Side-chain swaps in a minibinder against an Actinomycetes 8-oxo-dGTP diphosphatase

Target enzyme: MPFEPFRAAVAVHGILRDGERTLLMRRADTTHRDGQLALPAGHLDGGEDAVAGLVRELREELGIAADPGACRLRVLVHTAPEHAEDFEYLHLFFDVGGWLGTPRIAEPHKCTELLWADTRTPPPDLVDYVGAALAAAERGETFARHGWPPAQH

Starting binder, 74 residues: MPRETLDLSDEQVERLRERLEAQVEDGEMSPAQYKALFGVLTGDGLSEEEREEYEERFDRDALLDVAEAALESR

In silico complex, binder last:
């Protein structure tokens, strides 16, 4: 049979900085990673490029107008599925170099807190693959694997 | 080509100015962010070229949400 492409879910994450601090959001009313801190993020809906999806998610979650020309991909994290029927994820982490407006909780059912934190000393309740991405960024790395079995040797 | 600004009354423009200037004074917004946001929303303080560039770059619905939040705050 002809080629059938592999399918993965794509999520986009925004790294918004104020000096040495990065904006985090406390997740709420979710079945997955409830109560943990994460970056502003969401799934691509299809029919939009990754930056367009990021701008949309930042509007929906924070009520800001991000500058698409100032969004630069910083790290890609490839995560293994947690269960066999789940998707693999490609998590795209963008530096968001500029925006208009002041970040606020625009979806209070999904987020209970905004926190500006120095992620080089990460808070203990940071979502694990977000922590992996930010650590990779600090090392100047552009790719990371998360949740895959160790290499065999 | 045609661009829309918010159709703000003079009173709304003055309220927006006061709210955004307070954010600059409080350190929540830089003077450059203030100029860009106020200029795009009101058409004041930007050249036609500057306004067209910002309106082409930024999502209109996001700009409208920013303006609504600023006018409704407190």
């Amino acid at each position: 049979m002809p080629f059938e492409p592999f399918r993965a879910a794509v999520a986009v994450h925004g790294i918004l900085r104020d000096g040495e601090r990065t904006l985090l959001m406390r997740r709420a009313d979710t079945t997955h990673r409830d109560g943990q801190l994460a970056l502003p993020a969401g799934h691509l809906d299809g029919g939009e490029d990754a930056v367009a999806g990021l701008v949309r998610e930042l509007r929906e979650e924070l009520g800001i107008a991000a500058d698409p020309g100032a969004c630069r991909l910083r790290v890609l994290v490839h995560t293994a599925p947690e269960h066999a029927e789940d998707f693999e994820y490609l998590h795209l982490f963008f530096d968001v170099g500029g925006w208009l407006g002041t970040p606020r909780i625009a979806e209070p059912h999904k987020c209970t807190e905004l926190l500006w934190a120095d992620t080089r000393t990460p808070p203990p309740d940071l979502v694990d693959y977000v922590g992996a991405a930010l650590a990779a960024a600090e090392r100047g790395e552009t790719f990371a694997r998360h949740g895959w079995p160790p290499a065999q040797h | 080509m045609p661009r829309e600004t918010l159709d703000l009354s003079d009173e709304q423009v003055e309220r927006l100015r006061e709210r955004l200037e307070a954010q600059v004074e409080d350190g929540e917004m830089s003077p450059a962010q203030y100029k860009a946001l106020f200029g795009v929303l009101t058409g004041d303080g930007l050249s036609e070229e500057e306004r067209e560039e910002y309106e082409e770059r930024f999502d209109r619905d996001a700009l409208l949400d920013v303006a609504e939040a600023a006018l409704e705050s407190r």

The site on the target comprises helical residues V55 and R59 and loop residues G63 to P68, W99 to T102, and R104. All structures and binding changes here are computed predictions, not measurements. Each round alters the working design, the best binder so far, and is compared with it.

Round 1 makes Q23L+E28V+Q33R. Binder Q23, in helix 1, hydrogen-bonds to target T102, which loop residue E28 grazes, while Q33 in helix 2 bonds to the backbone of target W99. The variant is expected to be a much weaker binder. It has no reliable pose, perhaps because both hydrogen-bonding amides are gone.

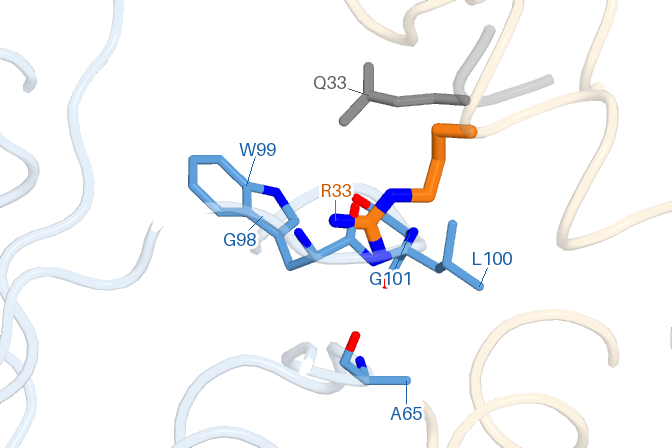
Q33R overlaid on the earlier pose near target W99, L100 and G101, with the old side chain gray, the new one orange and target residues blue. The close-ups each come from a single predicted structure, whose polar contacts are dashed; the text counts only contacts that most of the models share.

Round 2 tries F58Y in the loop before helix 4, where the phenylalanine lies against target A65, A66, D67 and L100. The swap is predicted to be damaging. The binder's placement becomes uncertain, and the added hydroxyl may suit this largely nonpolar patch poorly.

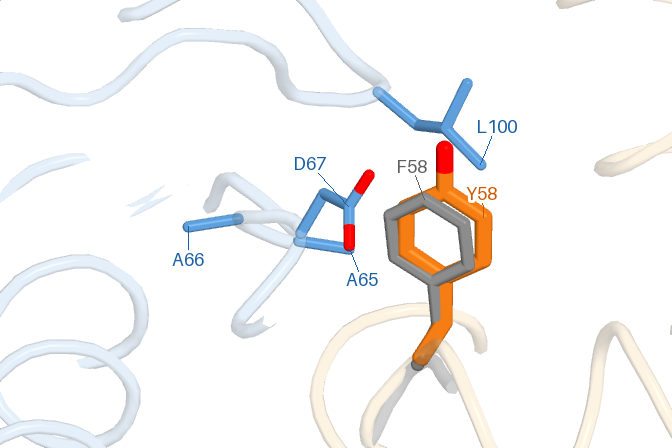
F58Y with target A65, A66, D67 and L100.

In round 3, Q33N shortens the side chain that bonds to the target's W99 backbone. This is predicted to be tolerated, with essentially no change, and Q33 stays. The asparagine only brushes target W99, L100 and G101.

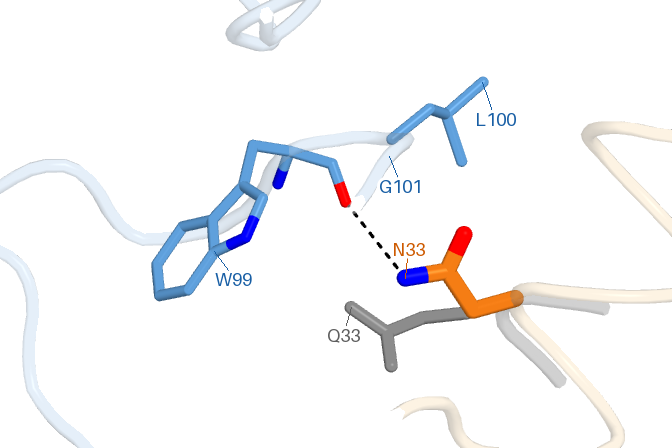
Q33N beside target W99, L100 and G101.

Round 4 combines E28A+L37F+A69L. Binder L37, in helix 2, rests on target L100, while E28 and A69 (helix 4) lightly touch target T102 and R104, respectively. The result is a poorer predicted binder. No dependable pose emerges; two larger side chains may crowd the interface.

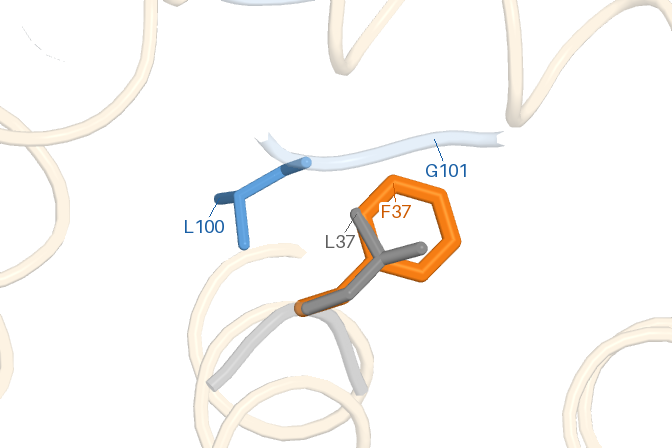
L37F overlaid on the earlier pose, with target L100 and G101.

Round 5 tests Q23R, replacing the hydrogen-bond partner of target T102. A much weaker binder is expected. The complex cannot be placed with confidence, which suggests that long, charged arginine cannot reproduce the geometry of the glutamine amide.

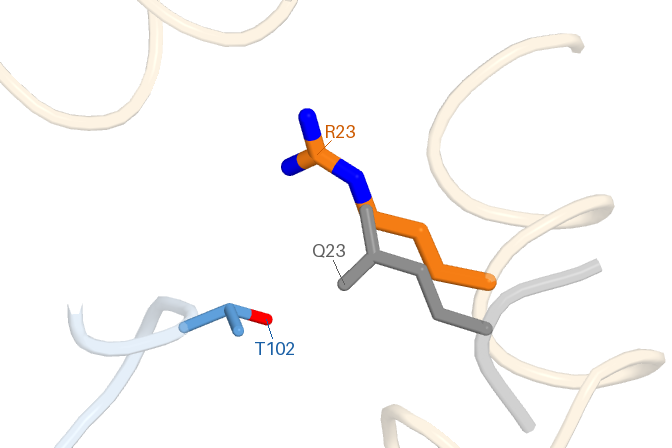
Q23R near target T102.

Round 6 brings D61Q+V66I to helix 4, where D61 meets target R59 and V66 meets target I64 and G101. The pair is predicted to be advantageous and enters the working design. Q61 still lies against target R59, and I66 against target I64. Binder D59 gains a salt bridge to R59, while binder L37 and L63 loosen from target L100 and A65. Removing one acid may free the arginine to pair with another, or isoleucine may bury more surface; neither swap is tested alone.

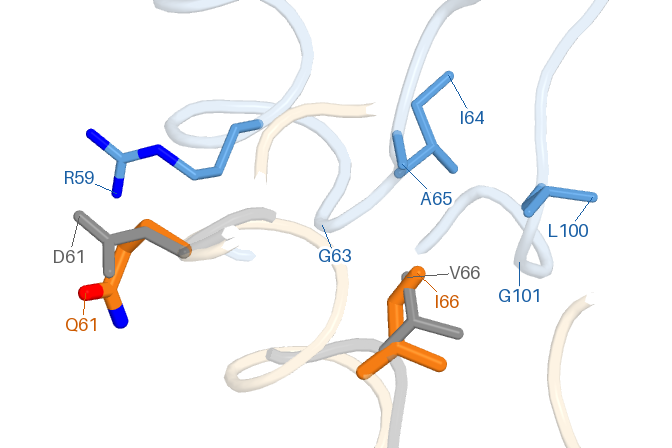
V66I and D61Q with target R59, I64, A65 and G101.

Round 7 applies E28F+F58W, at the binder's light contact with target T102 and at its ring over target A65 to D67 and L100. The variant is a far poorer predicted binder. It lacks a trustworthy pose, possibly because the larger aromatics do not fit.

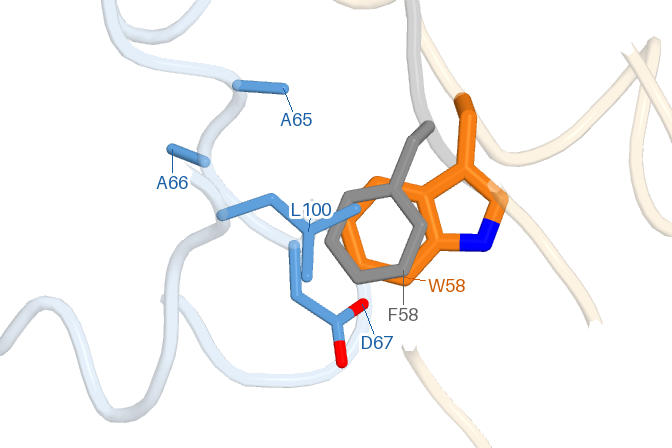
F58W with target A65, A66, D67 and L100.

Round 8 makes L37E+D59V. Binder L37 now just skims target L100 and G101, and loop residue D59 contacts target V55 and forms the salt bridge with R59. The swaps are predicted to be severely damaging. The pose is uncertain, plausibly because one removes an ion pair and the other puts charge beside a nonpolar leucine.

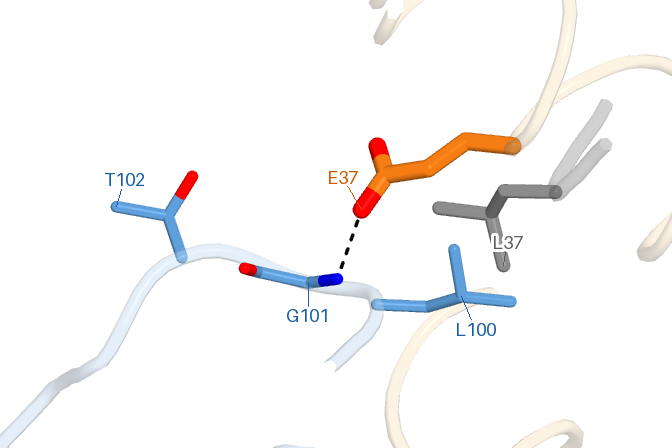
L37E near target L100, G101 and T102.

Round 9 returns to Q33N, now alongside Q61 and I66. Here Q33 bonds to the target's W99 backbone and leans on L100. The variant is expected to be a much stronger binder and becomes the working design. N33 keeps both contacts and adds a hydrogen bond to the target's G101 backbone, while binder L37 settles back against target L100. The shorter amide appears to bridge two backbone sites. Since it made no difference in round 3, its benefit seems to depend on the helix 4 swaps.

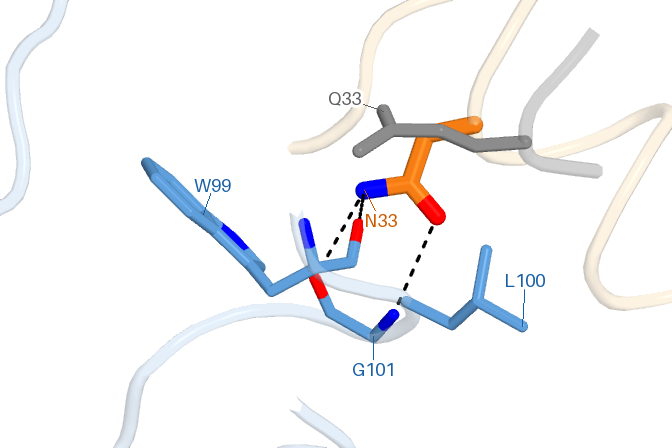
Q33N with target W99, L100 and G101.

Round 10 introduces Q23T+N33M+F58E, replacing the binder's amides at target T102, W99 and G101 and its ring beside target D67. A far poorer predicted binder results. No credible pose is found. Methionine cannot supply the amide's bonds and glutamate may repel D67, but the effects cannot be separated.

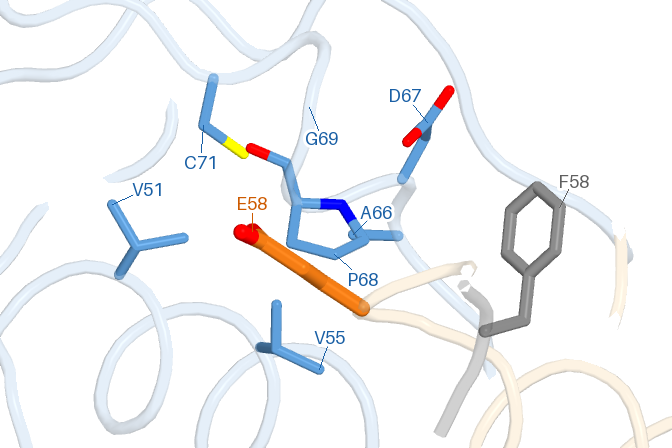
F58E overlaid on the earlier pose, near target V55, A66, D67 and P68.

In round 11, A62V enlarges a helix 4 residue nestled against target R59 and A65. This is predicted to be highly damaging. The binder no longer docks convincingly, suggesting that there is room for little more than a methyl group.

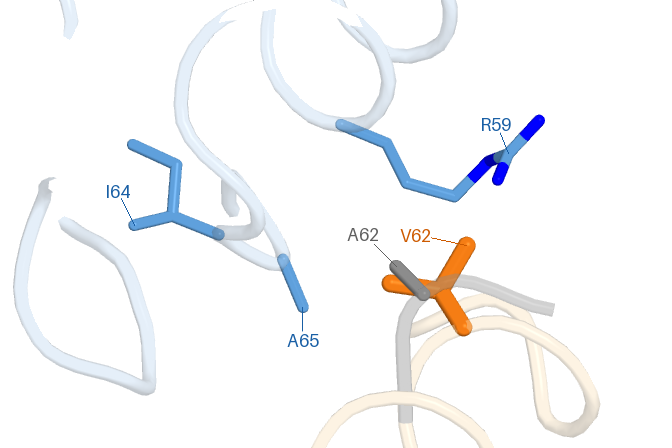
A62V with target R59, I64 and A65.

Round 12 pairs A36I+F58Y. Binder A36, in helix 2, grazes target L100, and F58 covers target A65 to D67 and L100. The variant is expected to be a weaker binder. Y58 keeps the ring's contacts, I36 presses on target L100, and binder E28 and I66 gain packing. However, N33 loses its bond to target G101, which may offset those additions.

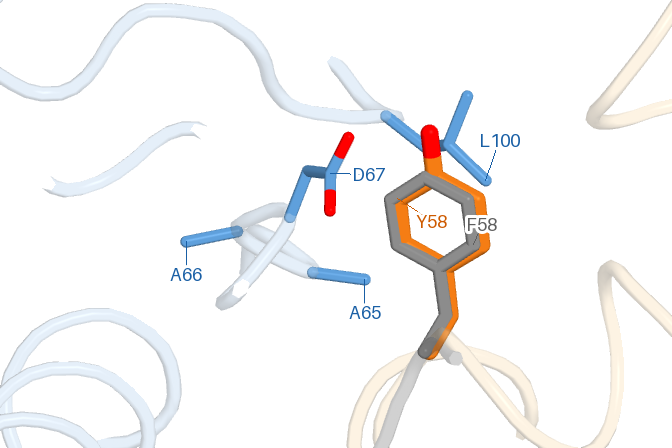
F58Y, from A36I+F58Y, with target A65, A66, D67 and L100.

Round 13 takes F58Y alone, at the same patch of target A65 to D67 and L100. It gives a poorer predicted binder. Tyrosine touches the same residues, so the contacts offer no explanation, though partly burying a hydroxyl could be costly. This swap may also account for the previous round's result.

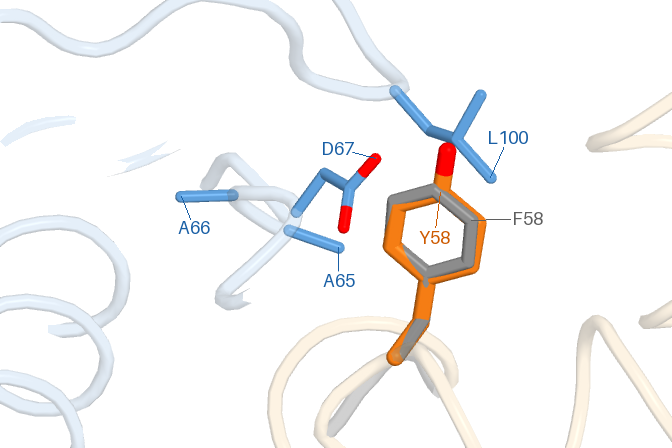
F58Y alone, with target A65, A66, D67 and L100.

Round 14 makes E28P+L63I. The backbone of binder E28 now hydrogen-bonds to target T102, and L63 in helix 4 has only glancing contact with target A65 and L100. The pair is predicted to be damaging. P28 touches T102 without that bond, and I63 sits closer to both partners. Binder A36 replaces L37 against target L100. Proline has no backbone NH and restricts the loop, which may cost more than the packing returns.

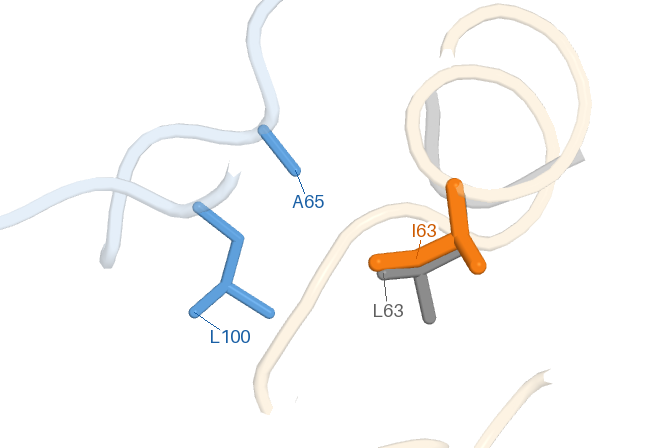
L63I with target A65 and L100.

In round 15, D59Y replaces the binder aspartate that pairs with target R59. The variant is expected to be a much weaker binder. Tyrosine lies against target V55 and R59 but forms no salt bridge, so the charge probably matters more than added surface.

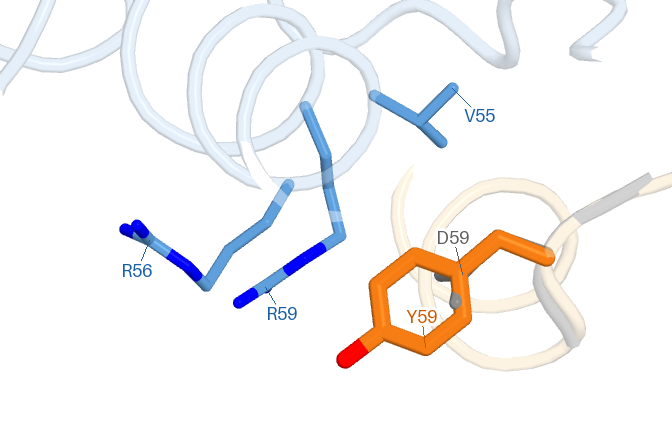
D59Y with target V55, R56 and R59.

Round 16 combines M29F+R57Q+A62G. Binder loop residue M29 rests on target G101, R57 in helix 3 forms a salt bridge with target D67, and A62 meets target R59 and A65. The set is predicted to be very damaging. No reliable pose remains; the lost ion pair, the bulkier ring or a helix loosened by glycine could each contribute.

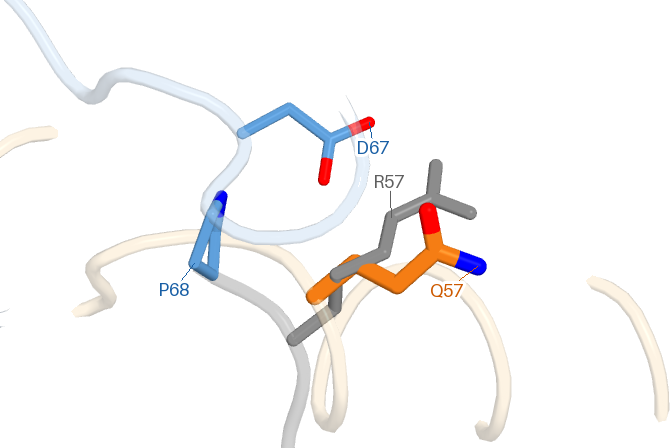
R57Q overlaid on the earlier pose, with target D67 and P68.

Round 17 tries E28D+D65P. Binder E28 makes its backbone bond to target T102, and D65 in helix 4 forms another salt bridge with target R59. This is a much poorer predicted binder. Its placement is doubtful, perhaps because proline both removes the charge and distorts the helix.

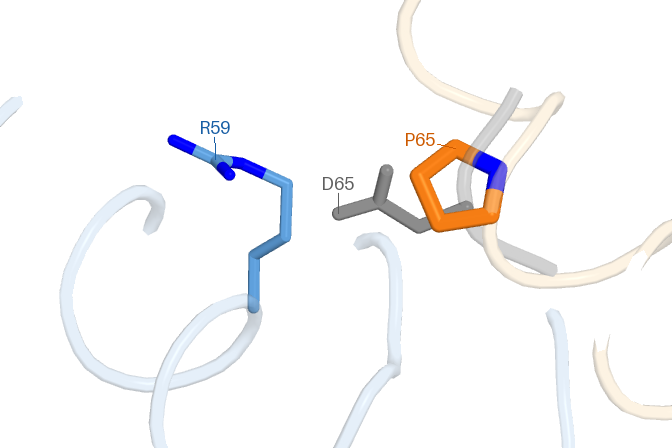
D65P near target R59.

Round 18 applies N33D+F58W, changing the binder's amide at the target's W99 and G101 backbone and its ring over target A65 to D67 and L100. A far weaker binder is expected. D33 still touches target L100 but makes neither hydrogen bond, and W58 loses target A66. Binder Q23, M29 and L37 lose their contacts, while L63 and I66 gain some. Aspartate lacks the amide's donor group and tryptophan may shift the binder, so either could be responsible.

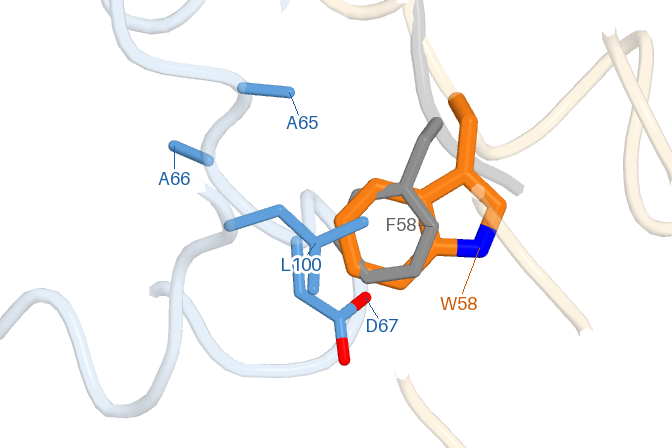
F58W, from N33D+F58W, with target A65, A66, D67 and L100.

Round 19 makes E18D+E21R+A70V, two swaps in helix 1 and one in helix 4, at positions with no persistent target contact. The combination is predicted to be advantageous and is kept. The new residues make no lasting contact either, so the interface does not explain the gain; an effect on the binder's fold or net charge is possible.

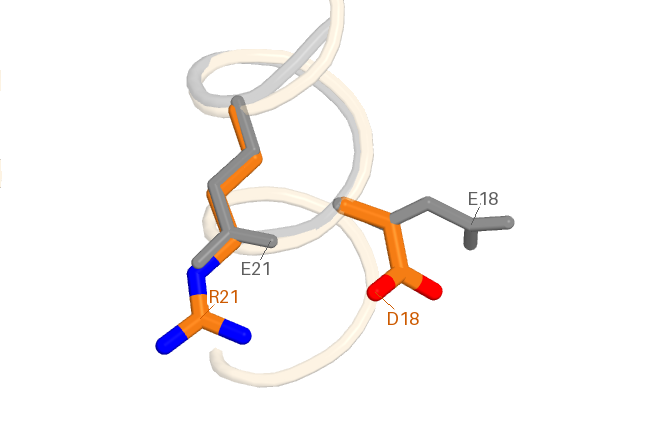
E18D and E21R, with no target residue close enough to be drawn.

The best design overall carries E18D+E21R+Q33N+D61Q+V66I+A70V. It is expected to be a much stronger binder than the start, and its interface is predicted with confidence.

Final binder: MPRETLDLSDEQVERLRDRLRAQVEDGEMSPANYKALFGVLTGDGLSEEEREEYEERFDRQALLDIAEAVLESR

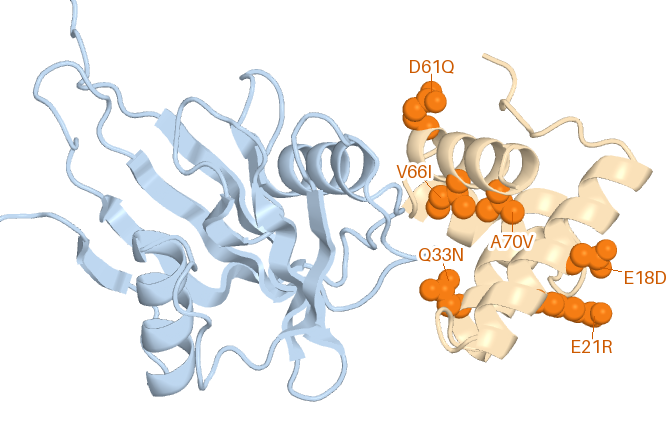
The final complex, with the target pale blue, the binder pale orange and side chains that differ from the start as orange spheres.

For this target, the predictions favor neutral amides facing the W99 to T102 loop: binder Q23 for target T102 and, with Q61 and I66 present, N33 for the backbone of target W99 and G101. They favor complementary charges nearby, with binder D59 and D65 around target R59, and binder R57 opposite target D67, although only D59 is tested alone. The nonpolar contacts appear to need a close fit: phenylalanine at binder position 58 over target A65 to D67 and L100, alanine at 62, and an aliphatic residue at 66 against target I64.

The predictions disfavor arginine at binder position 23, tyrosine at 58 or 59, and valine at 62. Tryptophan at 58, aspartate at 33 and proline at 28 or 65 also look unfavorable, though they appear only in combinations. Extra packing does not improve predicted binding in the variants that also give up a hydrogen bond or salt bridge.